Student: One phenylalanine seems to define this site: it sits at the end of a helix, where a loop begins, and a greasy ring like that, open to a partner, invites contact. The target is a heme-binding protein from Actinomycetes, and the binder is a nanobody. Here are both sequences.

Target: MSQLTLEHAQKLSAAACDKAREIGVAMTVAIVDAGGHLVSLTRMDGAPFVVTEIAIGKAYTAASFGMPTSDVAERFADRVQFTTAIQVATQGRFMLSKGGLPIVADGRTIGGIAASGGTGEQDVTVVQAALT

Starting nanobody: QVQLQESGGGLVQPGGSLRLSCAASGSSFRLILVGWYRQDPGKGRELVALILPDGGAAYAGSVKGRFTISRDNAKNTVYLEMSSLKPEDTAVYYCNAIYNIGGGKLEDFWGQGTQVTVSS

Predicted complex (target, then binder):
Amino acid sequence: MSQLTLEHAQKLSAAACDKAREIGVAMTVAIVDAGGHLVSLTRMDGAPFVVTEIAIGKAYTAASFGMPTSDVAERFADRVQFTTAIQVATQGRFMLSKGGLPIVADGRTIGGIAASGGTGEQDVTVVQAALT
Amino acid sequence: QVQLQESGGGLVQPGGSLRLSCAASGSSFRLILVGWYRQDPGKGRELVALILPDGGAAYAGSVKGRFTISRDNAKNTVYLEMSSLKPEDTAVYYCNAIYNIGGGKLEDFWGQGTQVTVSS
Repeated sequence: MSQLTLEHAQKLSAAACDKAREIGVAMTVAIVDAGGHLVSLTRMDGAPFVVTEIAIGKAYTAASFGMPTSDVAERFADRVQFTTAIQVATQGRFMLSKGGLPIVADGRTIGGIAASGGTGEQDVTVVQAALT
Repeated sequence: QVQLQESGGGLVQPGGSLRLSCAASGSSFRLILVGWYRQDPGKGRELVALILPDGGAAYAGSVKGRFTISRDNAKNTVYLEMSSLKPEDTAVYYCNAIYNIGGGKLEDFWGQGTQVTVSS
């Protein structure tokens, strides 16, 4: 029943960008829906262009598994053939670096949010602030 | 609970073909990431092929071009079409499914295995 709306995604993205400014790091914030489709992409001025695809992939990964990307990485750390296969099967949308979190409503994953541009810890801090 | 049943194994000559099936059953389940693995005696399981709910697939290098993974979502069944079989493909083949059980939790399920033997 609950779905990720554009308005909801815009609020989350704004909150993430506000946190990124507070900690002094230019980031790209990506939000995908439950089907893994991009809903919102915000690149802050000065964010490196390469992190755009990384942010999208982290959001996709978190939505797909319903877990933080760091937890997916830990869960499958010893299964390199498996994670490599997922990378191929998703055509490069599978990203295990820190900073992707599921968006949850009513106990269900309704999408994913990610930030890229800082350290893994900074990326997590930014998206966690948006979801609090 | 999800249960996986493999079938389609058997004895075949080199160059032959087999189709393995992995049928999933149980109460409500959603979005299954399914893989085929194989295992020689005394060794670990090797990933052979993987398929996503939307049909995206990946293969081990040793089987690429010879094996095709596919799924029929209406039947909750995943297939492995094996052609140009070689003696080194002899193994027990296992189906593995990973799915989200809600609340951010993933569960791993394995079938019982089906023997494939490629011998002249």

Tutor: Number each chain sequentially from its first residue. The phenylalanine is then the target's Phe65. In the starting model, the binder's Leu33 and Leu106 pack against it, and the side chain of Asn100 hydrogen-bonds to its backbone. Around it lie more greasy residues, Phe76, Phe82 and Ile86, with the positive Arg75 and Arg79 close by. Wherever we speak of binding here, we mean a computer's prediction, and the structures are modelled too; none of it is measured.

Student: Start with Asn100, in CDR3, and its hydrogen bond to the Phe65 backbone. Would swapping the incumbent for the Asn100Ser mutant improve our hit against the target?

Tutor: No, a setback in the predictions, so the incumbent stays. The model can't place Ser100 with any certainty, so the old hydrogen bond can't be counted on. Serine is polar too, but shorter, and probably reaches the backbone less well.

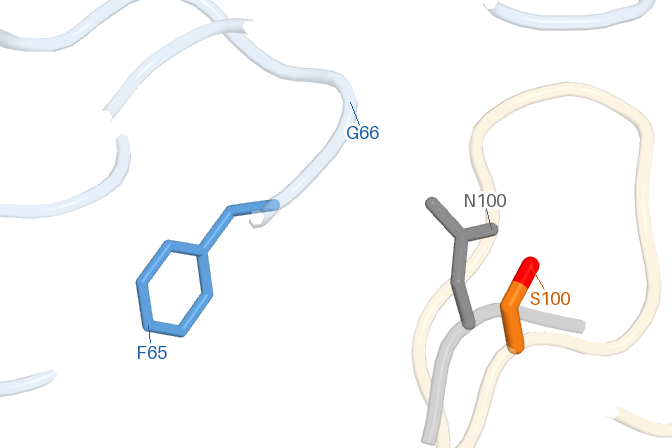
Asn100Ser beside the target's Phe65 and Gly66, with the old side chain in gray, the new one in orange and target residues in blue. In every panel, a dashed line is a polar contact in that particular model; a bond that most other predictions lack is treated as absent in the text.

Student: Next, Leu52 in CDR2, which packs on the target's Ala89 and Thr90. Statement: Leu52Met would impair recognition of the target. True?

Tutor: Not true; predicted recognition stays about the same, and the incumbent is kept. Met52 rests on the same two residues. Elsewhere, the binder's Ile32 gains packing on Phe65, while its Tyr37 loses a hydrogen bond to Arg79. Leucine and methionine are both nonpolar and similar in size, which probably explains the small effect.

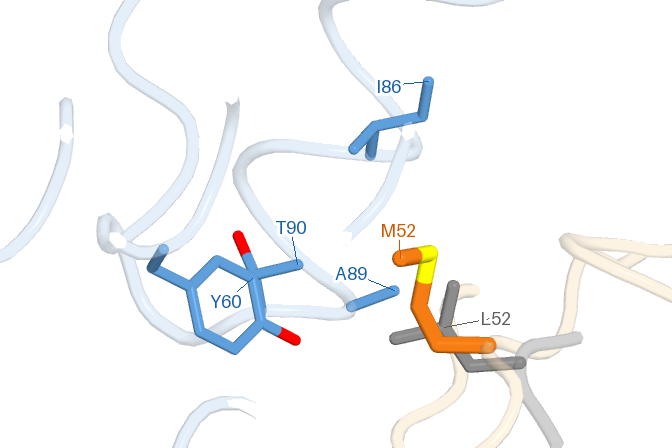
Leu52Met, with the target's Tyr60, Ile86, Ala89 and Thr90.

Student: Now three mutations together: Leu33Phe/Gly56Arg/Asn96Tyr. Leu33, in CDR1, packs on Phe65, Phe82 and Ile86. Gly56, in CDR2, only grazes Ala89, and Asn96, in CDR3, only grazes Arg79. Does this mutant gain or lose affinity for the target?

Tutor: It loses affinity, and by a large predicted margin, so none of the three is carried forward. None of the new side chains settles into a reliable position. All three are bulkier than what they replace, so crowding is a fair suspicion, but the trio can't tell us which one does the damage.

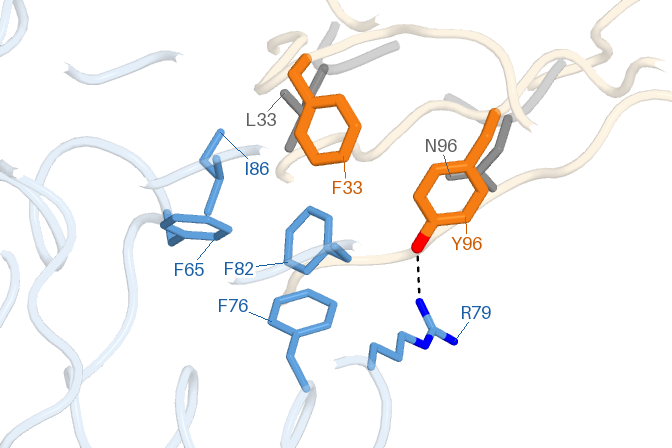
Leu33Phe and Asn96Tyr, with the target's Phe65, Phe76, Arg79, Phe82 and Ile86.

Student: Ile98, in CDR3, packs on the target's Phe76 and Phe82. With Ile98Met, is binding to the target tightened or loosened?

Tutor: Seemingly neither, on the computed ranking, and the incumbent stands. Met98 still packs on both phenylalanines. The binder's Gly103 and Gly107 gain a backbone hydrogen bond to each other, while Asp108 loses its salt bridge with Arg79, keeping the one with Arg75. One flexible greasy side chain seems able to stand in for another here.

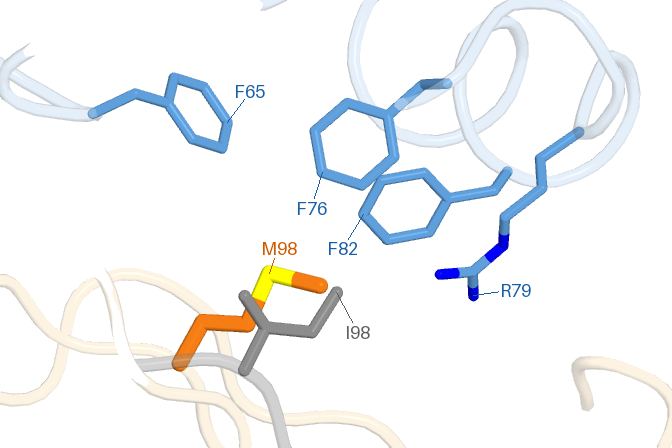
Ile98Met, with the target's Phe65, Phe76, Arg79 and Phe82.

Student: Another triple: Leu50Thr/Ala58Leu/Leu106Asp. Leu50, in CDR2, packs on Phe82, Ala85 and Ile86; its CDR2 neighbour Ala58 packs on Ala85 and Val88; and Leu106, in CDR3, packs on Phe65, Met67 and Phe76. Does the mutant affect how the binder binds the target?

Tutor: It seems to: predicted binding weakens severely, and the incumbent stays. All three positions lose a dependable placement. Two greasy contacts become polar or charged, and a small residue becomes large. Any of these could hurt, and this mutant doesn't separate them.

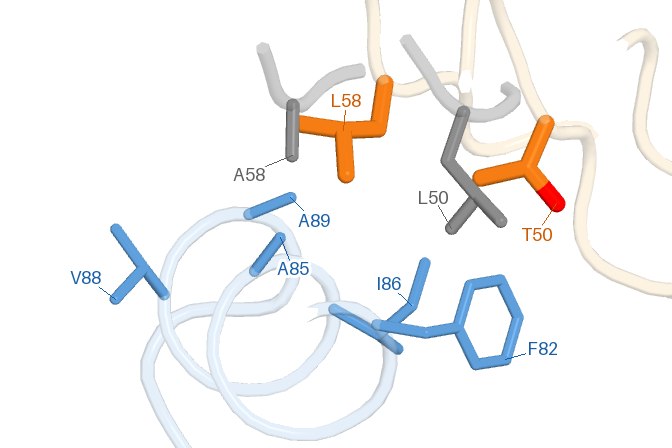
Ala58Leu and Leu50Thr, with the target's Phe82, Ala85, Ile86, Val88 and Ala89.

Student: Three in CDR3, then: Ile98Leu/Ile101Val/Gly104Tyr. Ile98 packs on Phe76 and Phe82, Ile101 has no steady target contact, and Gly104 barely meets Gly66 and Met67. If we swap in this mutant, does the binder hold onto the target any differently?

Tutor: Yes, it is predicted to hold on much better, and all three mutations enter the incumbent. Tyr104 now packs on Met67, Pro68 and Pro102. Leu98 keeps Phe76 but not Phe82, and Val101 still has no steady contact. Ile32 gains Phe65, while Leu33 loses it and Leu50 loses Ile86. The broad new aromatic contact is a plausible source of the gain, though the three mutations arrive together and the credit can't be assigned.

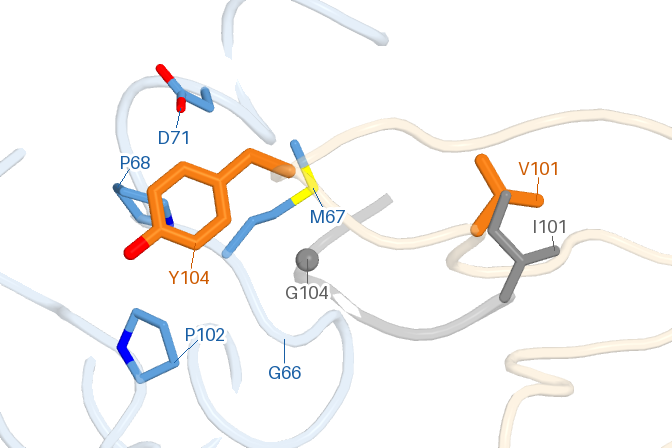
Gly104Tyr and Ile101Val, with the target's Gly66, Met67, Pro68, Asp71 and Pro102.

Student: Val34, in CDR1, has no steady contact with the target. Would swapping the incumbent for Val34Thr improve our hit?

Tutor: Yes, a predicted improvement, and Thr34 is carried forward. It doesn't touch the target steadily either. Nearby in CDR1, the side chain of Arg30 gains a hydrogen bond to the backbone of the target's Ala34, but Leu98 loses its packing on Phe76. Those mixed changes don't clearly explain the gain.

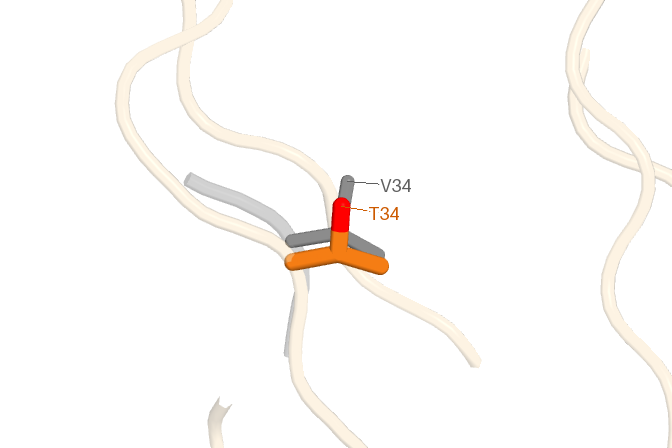
Val34Thr, with no target residue close enough to be drawn.

Student: Asp108, in CDR3, forms a salt bridge with the target's Arg75. Statement: Asp108Gln would impair recognition of the target. True?

Tutor: True, recognition would be badly impaired, according to the predictions; Asp108 stays. Gln108 finds no trustworthy position. Glutamine is polar but carries no charge, so it can't replace the salt bridge, and that loss is the likely reason.

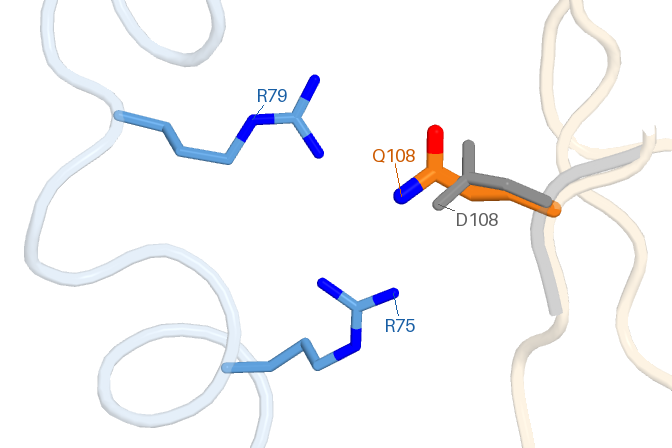
Asp108Gln, with the mutant laid onto the earlier design's pose, beside the target's Arg75 and Arg79.

Student: Ala58 comes up again, this time by itself as Ala58Leu. In the incumbent it packs on Ala85, Val88 and Ala89. Does the mutant gain or lose affinity for the target?

Tutor: It loses affinity, heavily so in the prediction, and the incumbent remains. Leu58 can't be placed reliably. Both residues are greasy, so size is the likelier problem: alanine fits against this part of the helix, and leucine is probably too big. Here the mutation stands alone, so the loss belongs to it.

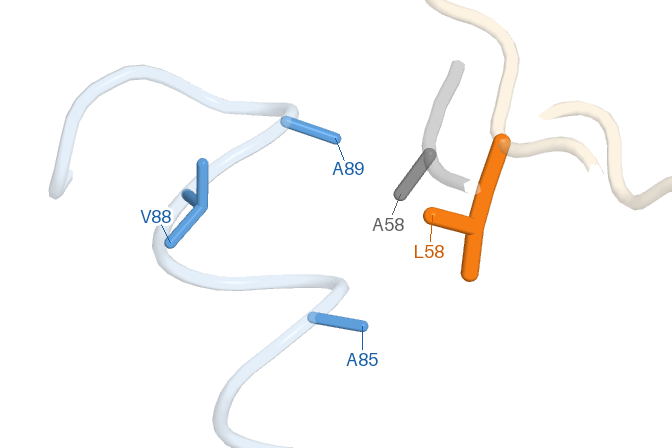
Ala58Leu, with the target's Ala85, Val88 and Ala89.

Student: Gly56, also in CDR2, makes only slight contact with Ala89. With Gly56Lys, is binding to the target tightened or loosened?

Tutor: Loosened, by the look of the predictions, so Gly56 stays. Lys56 makes only glancing contact with Ala89 and Gln91. Meanwhile the binder's Asp54 loses its salt bridge with the target's Arg93. Losing that charge pair for so little in return is the likely cost.

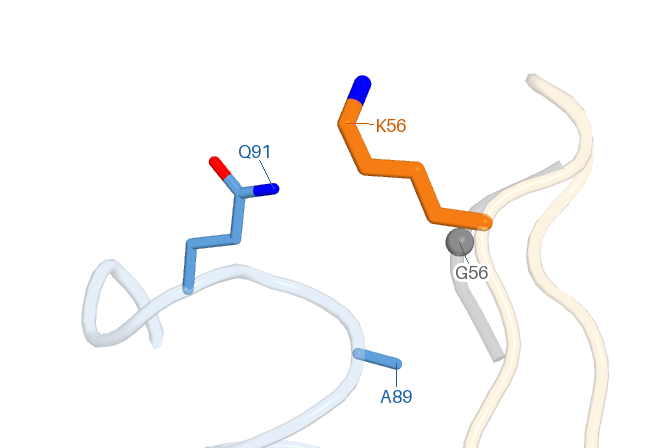
Gly56Lys, with the target's Ala89 and Gln91.

Student: A mixed set: Arg30Ile/Leu50Trp/Asn100Thr. Arg30 hydrogen-bonds to the backbone of the target's Ala34 and Ser64, Leu50 packs on Phe82 and Ala85, and Asn100 hydrogen-bonds to the Phe65 backbone. Does this mutant affect how the binder binds the target?

Tutor: It seems to: binding weakens sharply in the model's ranking, and nothing is carried forward. None of the three new residues has a dependable position. Isoleucine can't make Arg30's side-chain hydrogen bonds, tryptophan is much bulkier than leucine, and threonine is shorter than asparagine. Each is a plausible liability, but their shares can't be separated.

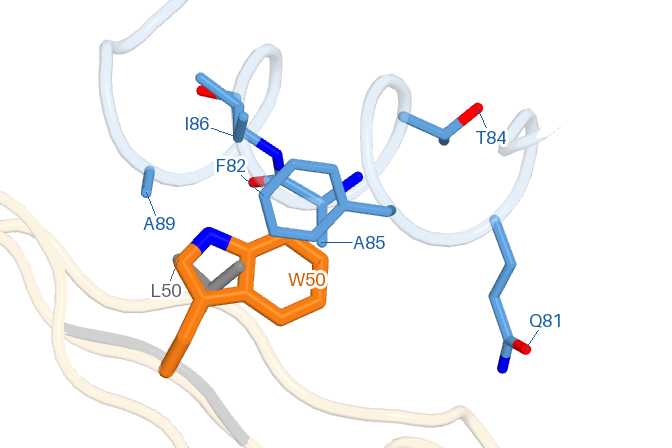
Leu50Trp, with the mutant laid onto the earlier design's pose, beside the target's Gln81, Phe82, Thr84, Ala85, Ile86 and Ala89.

Student: Three in CDR1: Arg30Glu/Ile32Asp/Leu33Phe. Arg30 makes those same backbone hydrogen bonds, Ile32 packs on Phe65, and Leu33 packs on Phe82 and Ile86. If we swap in this mutant, does the binder hold onto the target any differently?

Tutor: Yes, it is predicted to lose hold by a wide margin, and the incumbent stays. Glu30 and Asp32 have no steady target contact. Phe33 does pack, on Ser64, Phe65 and Ile86. The binder's Leu47 gains packing on Gln81 and a hydrogen bond to it through its own backbone, and Leu50 regains Ile86. Those gains evidently don't compensate. Losing the contacts of Arg30 and Ile32 may be why, though the three mutations remain entangled.

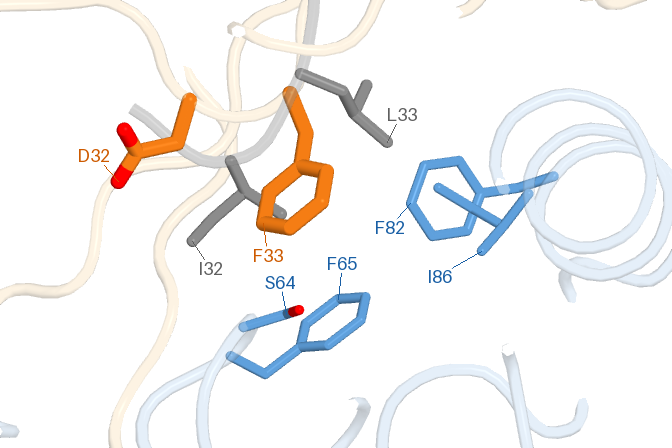
Leu33Phe and Ile32Asp, with the target's Ser64, Phe65, Phe82 and Ile86.

Student: Leu33 alone, then, still packing on Phe82 and Ile86. Would swapping the incumbent for Leu33Lys improve our hit against the target?

Tutor: No, a serious setback in the predictions; Leu33 remains. Lys33 has no reliable placement. A positive charge is poorly suited to a greasy patch made by a phenylalanine and an isoleucine, which probably accounts for the loss.

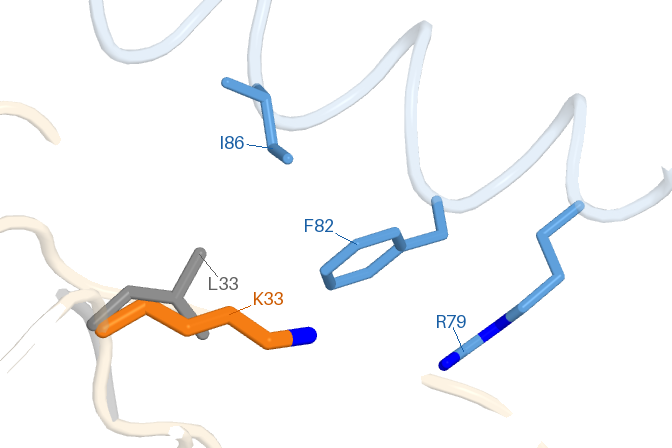
Leu33Lys, with the mutant laid onto the earlier design's pose, beside the target's Arg79, Phe82 and Ile86.

Student: And Leu106 by itself, which packs on Phe65, Met67 and Phe76. Statement: Leu106Asp would impair recognition of the target. True?

Tutor: True, recognition would be greatly impaired, as far as the computation can say, and the incumbent is unchanged. Asp106 isn't confidently placed. The likely reason is a negative charge where three nonpolar residues had a greasy partner. Tested alone, this mutation is costly in its own right.

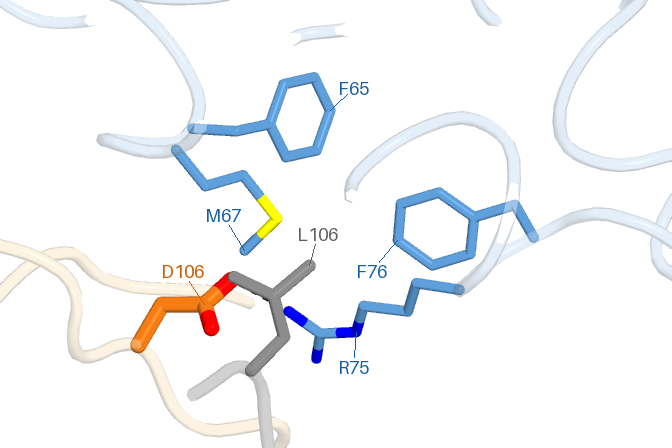
Leu106Asp, with the target's Phe65, Met67, Arg75 and Phe76.

Student: Back to Leu33 and its packing on Phe82 and Ile86, now with Leu33Val. Does the mutant gain or lose affinity for the target?

Tutor: It gains affinity, in the prediction, and Val33 joins the incumbent. Val33 packs on the same two residues, while Leu50 gains Ile86 and Leu98 gains Phe76. Valine stays greasy but is slightly smaller, which may let its neighbours settle closer.

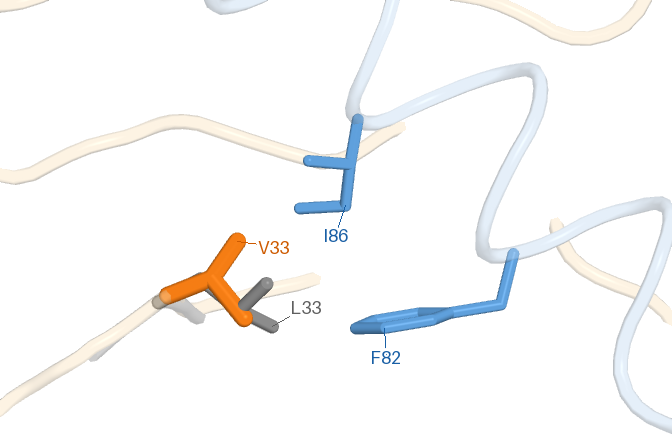
Leu33Val, with the target's Phe82 and Ile86.

Student: Tyr104 packs on Met67, Pro68 and Pro102. With Tyr104Arg, is binding to the target tightened or loosened?

Tutor: Loosened, in the model's estimate, so Tyr104 stays. Arg104 keeps Met67 and Pro68 and adds a salt bridge with the target's Asp71, but it loses Pro102, and Ala58 loses Ala89. The new charge pair apparently doesn't make up for the lost aromatic packing.

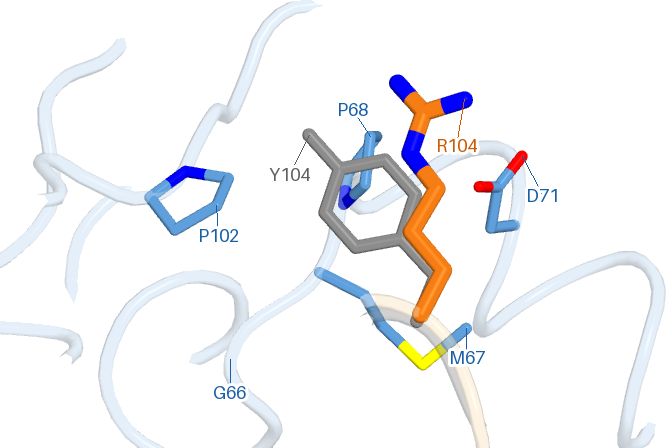
Tyr104Arg, with the target's Gly66, Met67, Pro68, Asp71 and Pro102.

Student: Which design is best overall?

Tutor: The incumbent after Leu33Val. Relative to the start it carries Leu33Val/Val34Thr/Ile98Leu/Ile101Val/Gly104Tyr, and it is predicted to bind far better.

Final nanobody: QVQLQESGGGLVQPGGSLRLSCAASGSSFRLIVTGWYRQDPGKGRELVALILPDGGAAYAGSVKGRFTISRDNAKNTVYLEMSSLKPEDTAVYYCNALYNVGGYKLEDFWGQGTQVTVSS

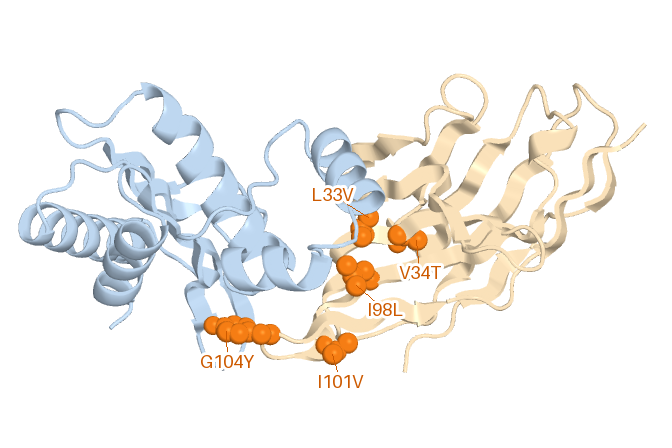
The whole final complex, with the target in pale blue, the binder in pale orange and the side chains that differ from the start as orange spheres.

Student: What does this target want from a binder, then?

Tutor: The predictions favor a greasy centre with a few well-placed polar anchors. Position 33 wants a compact nonpolar side chain against Phe82 and Ile86: valine does better than leucine, lysine does badly, and phenylalanine appears only in losing combinations. Leu106 should stay greasy against Met67 and Phe76, with no acid there. Position 98 tolerates different greasy residues facing Phe76. Leu52 and methionine serve equally well over Ala89 and Thr90. Keep Leu50 too, though threonine and tryptophan were tried there only alongside other mutations.

Size matters most clearly at position 58, where alanine fits and leucine doesn't. At 56, glycine is preferred to lysine, perhaps because it leaves Asp54 free to pair with Arg93. At 104, tyrosine suits Met67, Pro68 and Pro102 better than arginine does, though its advantage over glycine was seen only in company.

Among the anchors, Asp108 needs its negative charge for Arg75, and Asn100 looks better than serine for reaching the Phe65 backbone. Arg30 and Ile32 are worth keeping, with less certainty, since their replacements were never tested alone. Thr34 helps for reasons the contacts don't reveal. Above all, avoid charges in the greasy centre, bulk against the helix at Ala85 and Ala89, and any trade of an established contact for a merely glancing one.